# A nanobody against a helical face of a plasmid stabilization protein

A lysine projects from a helix of the target, a plasmid stabilization system protein from Alphaproteobacteria, placing a positive charge beside a patch of hydrophobic side chains. The binder is a nanobody (VHH). All structures and binding effects here are predicted by computation, and none is measured at the bench.

Target sequence: MRRAKVVYRPEALGDLRQIYLDIADMSKSNVTANRFVKRIMARCRKIGDAPNGGRPRDDLSPGLRIVPFEHSAVIAYHVTEAVEIVNIFYGGRNYEALFRVGDDQ

Starting binder: EVQLVESGGGVVQPGGSLRLSCAASGFTFSSYDMSWVRQAPGKGPEWVSSIFSYNGFTLYADSVKGRFTISRDNSKNTLYLQMNSLRPEDTALYYCAKENSDTGDADYSSQGTLVTVSS

The two are predicted to dock like this:
């Protein structure tokens, strides 16, 4: 079965760095924060195995899909020639407001 | 067979610099995240930094951020750690690791090179 390539938008890499910082601060453990980021990225890679498996959210942005992660994060992505990770939201916040600001990439 | 061979350790005065290298073989180096780990005498292992296979994304422990730089050269299958502004508390056995893609734990580690920071 063909595995789709997974790429990250700069915004998604920025989200990962912020998640690292937040978890390192909350847990007082750099290794815990690093492990969490690794697990998110592992989940992102698995999206490539079944790109259409995430829940469609065309209501937020055309072609957008989401997958939840460990009850604490949401991975937002598009499927084109590749799985493109758009954002990674942590903390269960209302991330939907970000999609109300303007055109998405 | 996975092999990781490090070099560059030694004795340096506080404020000095060292560059560690880790030559990798036996796996597709460019496909794996890599890390440096250190172990001070009488202490448990302490993760120092990771460099990801994707786009060279890096993360650092607070204790070394701003002073240490992890890098990789995929054409040479080599991982590096540039250590600047060294302090006595950086004294440790430093080893490189090939990370498990799912957990970030070391699948394979080198034997280590000793870095001693003392006046």

Numbering is sequential along each chain, with no antibody scheme, which makes that lysine target K38. Each candidate is a substitution in the template, the best binder so far.

## The hydrophobic patch and the helix lysine

Y54F removes the hydroxyl from a tyrosine that lies against target V7, Y8 and L13 and hydrogen-bonds to the Y8 backbone. In this variant, predicted binding is far weaker than in the template. No reliable pose emerges, which suggests that the hydroxyl helps locate the loop.

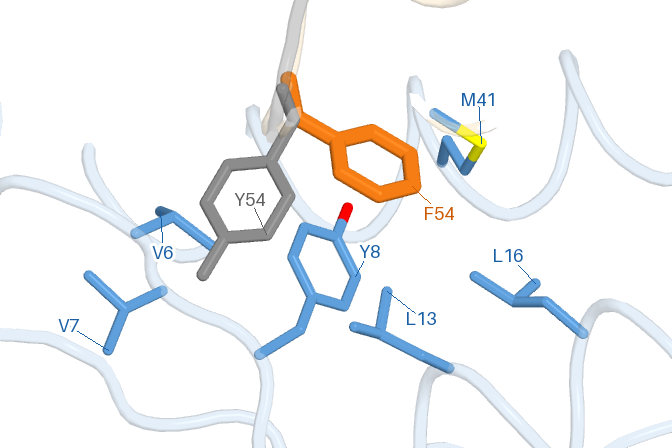
Y54F, with the old side chain gray, the new one orange, and target residues including V7, Y8 and L13 blue. Dashes in these pictures mark polar contacts in a single prediction; the description keeps to bonds found in a majority of the models.

L59T puts a small polar residue in place of a leucine nestled against target Y20, N34 and V37. Think of it as a large downgrade to predicted binding. The binder's placement becomes uncertain, and threonine probably lacks the reach and nonpolar surface to cover this patch.

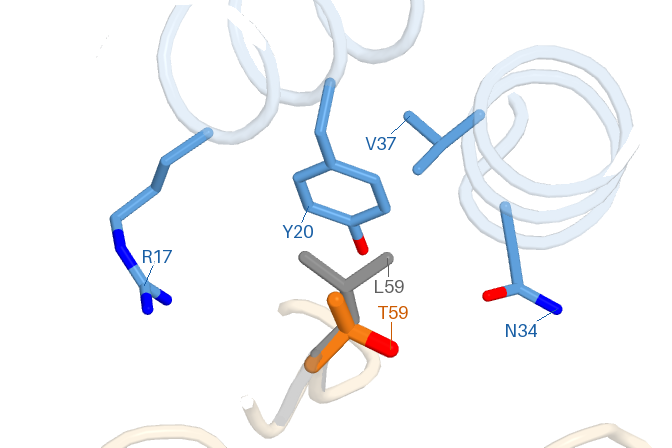
L59T laid onto the earlier pose, with target R17, Y20, N34 and V37.

E99T replaces a glutamate that rests against target K38 and forms a salt bridge with it. Engineered into the template, it is predicted to loosen binding greatly. No dependable complex results, perhaps because threonine is both neutral and too short to engage the lysine.

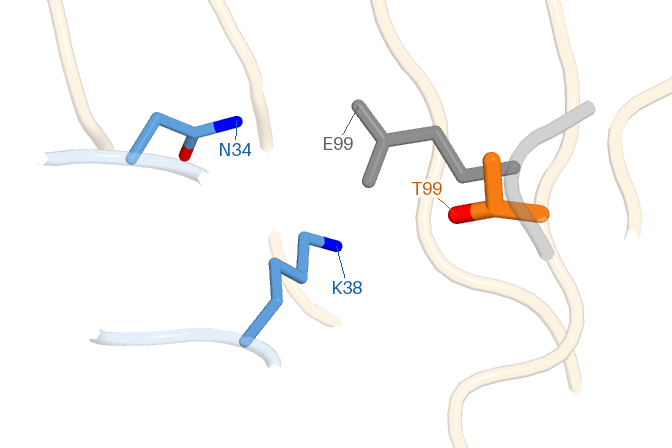
E99T laid onto the earlier pose, with target N34 and K38.

E99N exchanges the same partner of target K38 for a small amide. The modelled bond with the target is far weaker than the template's. The pose is again unresolved, so hydrogen-bonding ability on a short side chain seems a poor substitute.

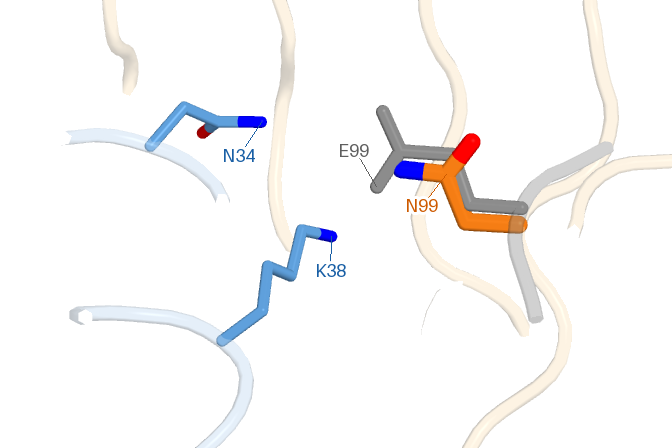
E99N overlaid on the earlier pose, beside target N34 and K38.

## Along the second binding loop

F57M swaps a ring that leans on target L16 and R17 for a flexible chain. Think of it as a downgrade in computed binding. There is no trustworthy pose to inspect, but methionine may lack the broad, rigid surface that suits this helix.

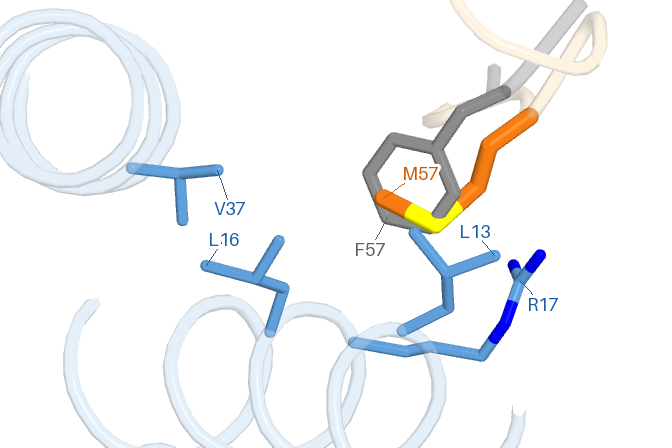
F57M with target L13, L16, R17 and V37.

G56D adds an acid where glycine makes no lasting target contact. Built into the template, it tightens predicted binding and is carried forward. Aspartate makes no lasting contact either, so contacts do not explain the gain. A less flexible loop or distant attraction to the basic site might contribute.

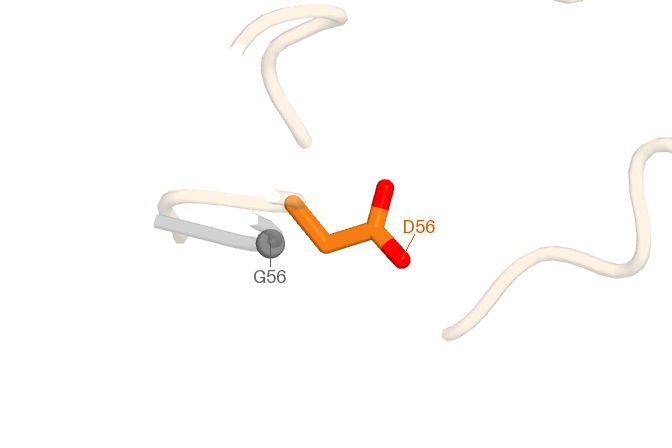
G56D, with no target residue near enough to draw.

T58Q lengthens a residue whose backbone hydrogen-bonds to target R17. In this variant, binding is expected to be weaker than in the template. The backbone bond survives, leaving the loss unexplained by the contacts.

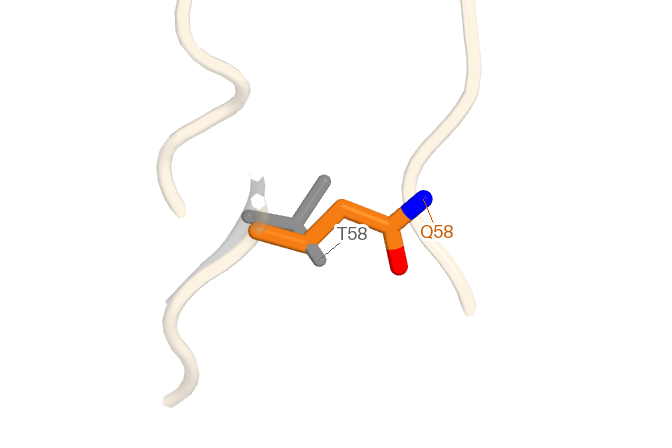
T58Q, with no target residue close enough to show.

N55F places a large ring where asparagine only grazes target L13. Count it as a severe downgrade to modelled binding. The complex has no well-defined arrangement, possibly because the loop needs a small polar residue to keep its shape or fit.

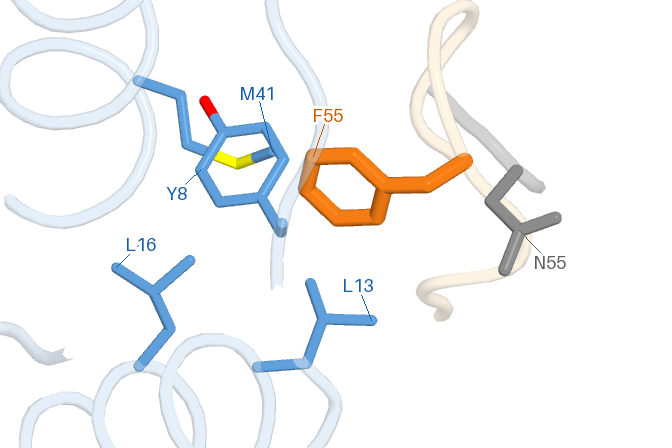
N55F laid onto the earlier pose, with target Y8, L13, L16 and M41.

## The basic side chains and the neighboring strand

S101N alters a residue whose backbone hydrogen-bonds to target R45. Introduced into the template, it strengthens predicted binding and is kept alongside G56D. The same backbone bond remains and no new contact explains the gain, though asparagine may favor the local loop shape.

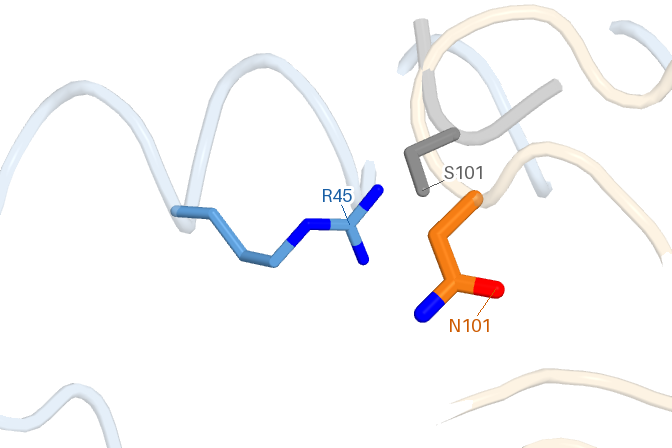
S101N beside target R45.

D33E adds a methylene to an aspartate that forms a salt bridge with target K38. The computed bond with the target is far weaker than the template's. Glutamate only brushes K38, and binder F52 loses contact with target V37. Since the charge is unchanged, the likely fault is where the longer chain puts it.

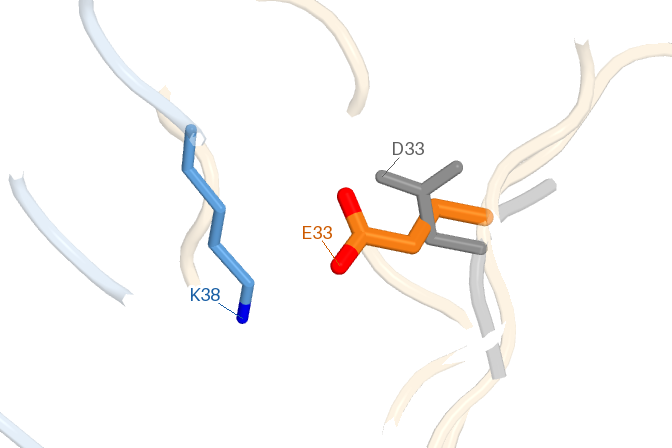
D33E beside target K38.

Y54F returns, now in the G56D/S101N template, where the tyrosine still meets target V7, Y8 and L13 and bonds to the Y8 backbone. Think of it as a large downgrade to expected binding. Phenylalanine retains only its packing against Y8, supporting the idea that the hydroxyl holds the ring in position.

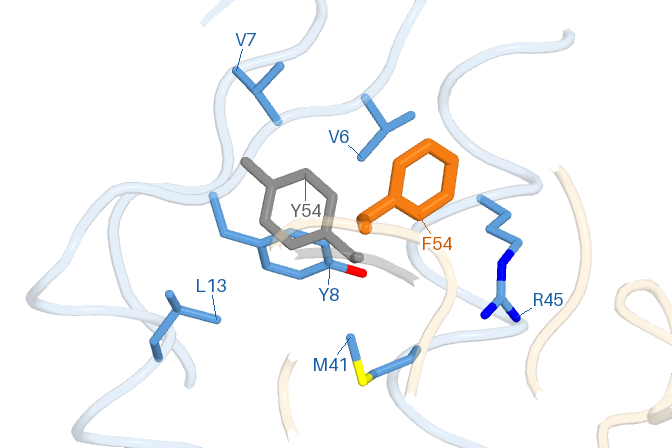
Y54F with target V6, V7, Y8, L13, M41 and R45.

D102T neutralizes an aspartate that forms a salt bridge with target R45. Placed in the template, it loosens modelled binding. Threonine merely skims target K38, R39, A42 and R45, which probably cannot repay the lost charge pair.

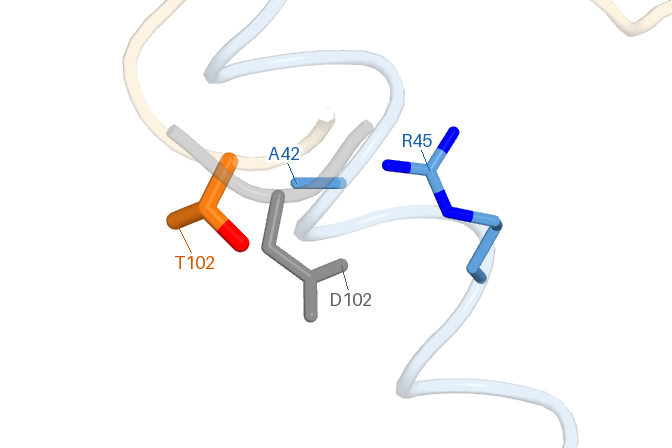
D102T with target A42 and R45.

E99Q keeps glutamate's length but removes the charge that pairs with target K38. In this variant, predicted binding is far weaker than in the template. Glutamine lies against K38 and hydrogen-bonds to it, so a side chain of this shape apparently needs its charge.

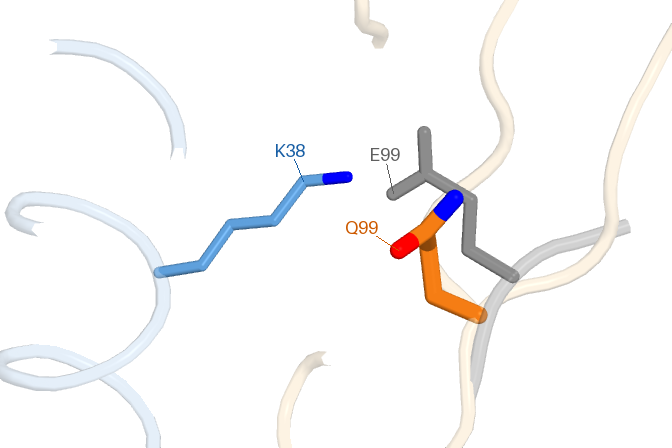
E99Q beside target K38.

## The middle of the interface and its rim

S50K puts a long, positive side chain where serine lightly touches target N34 and K38. Think of it as a steep downgrade to computed binding. Lysine contacts and hydrogen-bonds to target N34, the binder G104 backbone also bonds to N34, and binder L59 shifts from target V37 to R17. Meanwhile, binder Y60 loses its backbone bond to target Y20, and binder A61 leaves target N30. Crowding and repulsion from K38 plausibly unseat the framework.

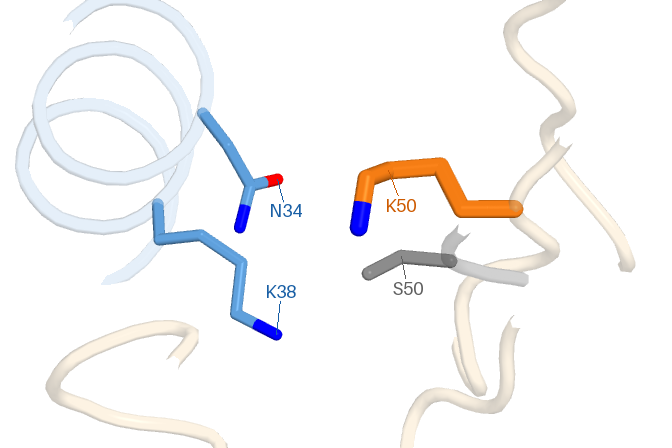
S50K with target N34 and K38.

F52N substitutes a small amide for a ring that covers target V37, K38 and M41. Engineered into the template, it tightens predicted binding and joins G56D/S101N. Asparagine hardly reaches M41, but its neighbors rearrange. Binder F57 gains target V37, while binder Y54 leaves target Y8 and L13 to lie against K5 and hydrogen-bond to the V6 backbone. Removing bulk may let the whole loop seat better.

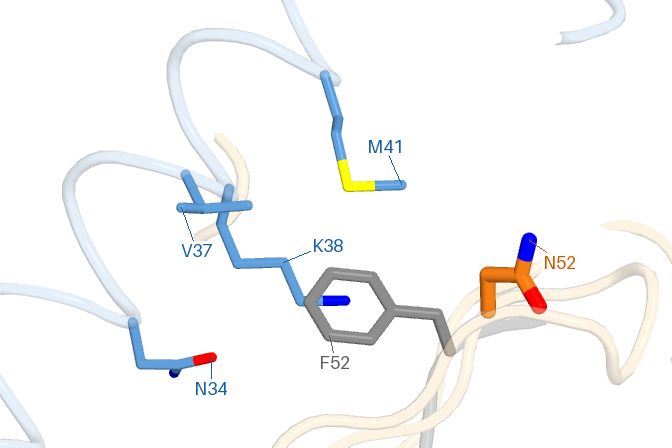
F52N with target N34, V37, K38 and M41.

G104D adds an acid at a glycine in faint contact with target K38 and A42. The modelled bond with the target is far weaker than the template's. Aspartate only grazes target R35 and R39, binder D33 loses its salt bridge to K38, and binder W47 loses target V31. The loop may need glycine's small size or flexibility.

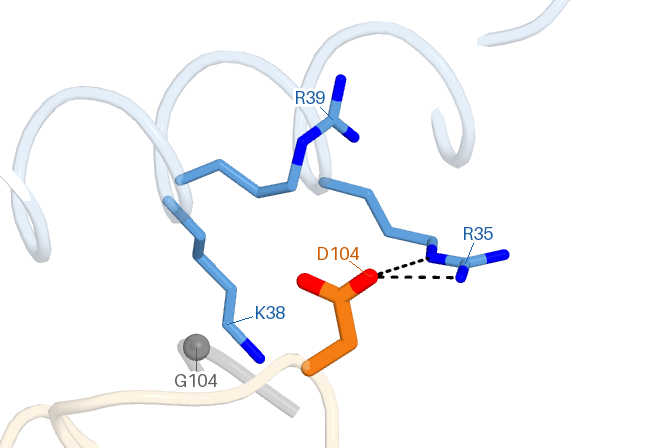
G104D, with the old binder laid onto the new pose, near target R35, K38 and R39.

E99Y puts an aromatic ring in place of the glutamate that contacts target K38 and pairs with its charge. Think of it as roughly neutral for predicted binding, so the template keeps glutamate. Tyrosine rests against K38 and hydrogen-bonds to target N34. Its surface and reach may compensate for the charge as the smaller neutral residues do not, although those candidates use earlier templates.

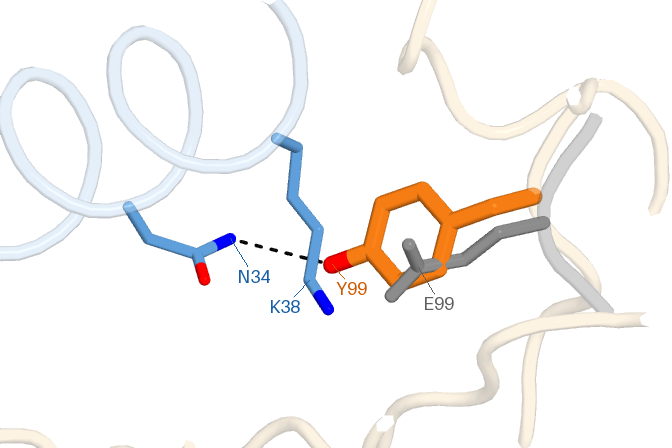
E99Y with target N34 and K38.

T58W adds bulk at the residue whose backbone bonds to target R17. Built into the template, it roughly preserves expected binding and is not carried forward. The backbone bond persists, and the side chain probably points away from the target. The contacts do not show why tryptophan is tolerated when glutamine is not.

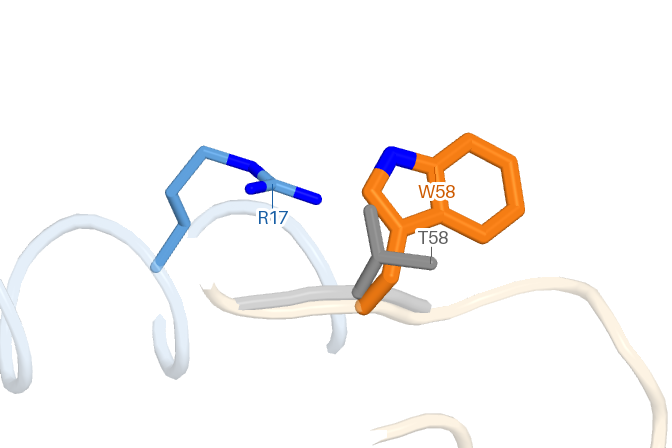
T58W beside target R17.

E99D shortens the acid that lies against target K38 in a salt bridge. In this variant, computed binding is weaker than in the template. Aspartate keeps both interactions, and binder S35 and S50 gain hydrogen bonds to K38. However, binder D33 loses its bridge to K38, binder W47 loses target V31, and S50 loses its bond to target N34. The shorter acid seems to reorganize the lysine's surroundings at a net cost.

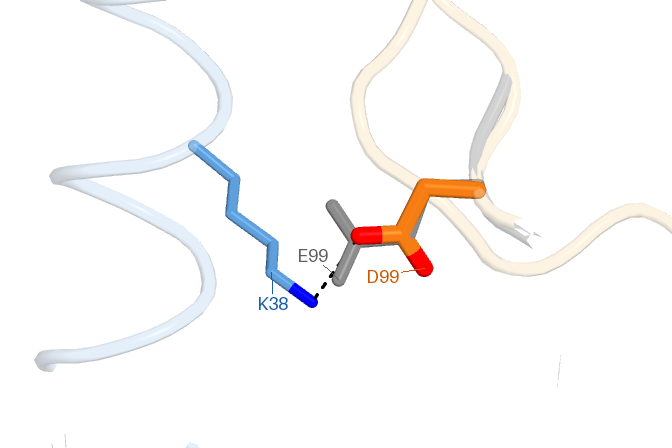
E99D beside target K38.

## The whole interface

The best design overall is F52N/G56D/S101N, with a confidently modelled interface and far better predicted binding than the start.

Final binder: EVQLVESGGGVVQPGGSLRLSCAASGFTFSSYDMSWVRQAPGKGPEWVSSINSYNDFTLYADSVKGRFTISRDNSKNTLYLQMNSLRPEDTALYYCAKENNDTGDADYSSQGTLVTVSS

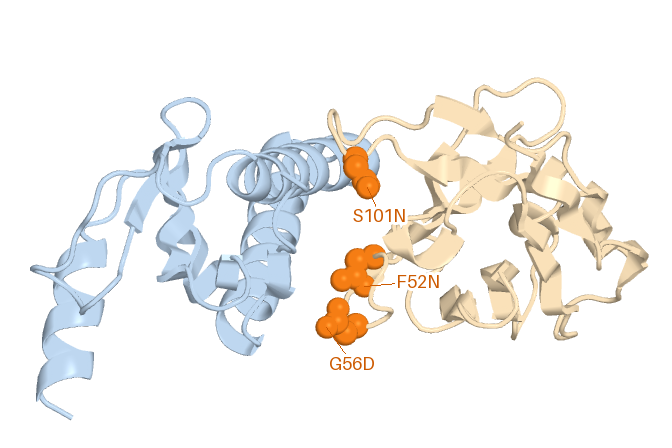
The final complex, with the target pale blue, the binder pale orange and the side chains changed by F52N/G56D/S101N as orange spheres.

The predictions favor precisely sized acids around target K38. Binder D33 bridges to both K38 and target R45, while binder E99 pairs with K38, and tyrosine is the only tested replacement that matches it. Nearby, binder N101 lies against R45 and bonds to it through the backbone, and binder D102 now pairs with target R3.

Across the nonpolar surface, they favor an aromatic binder F57 against target L13, L16, R17, V37 and M41, and a hydrophobic binder L59 against target Y20 and V37. Binder Y54 does best with its hydroxyl, which can bond to the target backbone. Binder W47 and the backbones of T58, Y60 and D62 extend the interface along target R17, Y20 and N30.

In the binder's supporting positions, the predictions prefer serine at 50, asparagine at 52 and 55, aspartate at 56 and glycine at 104. They disfavor a long positive residue beside target K38, a large ring at binder position 55, and changes in acid length or small neutral replacements at the salt bridges.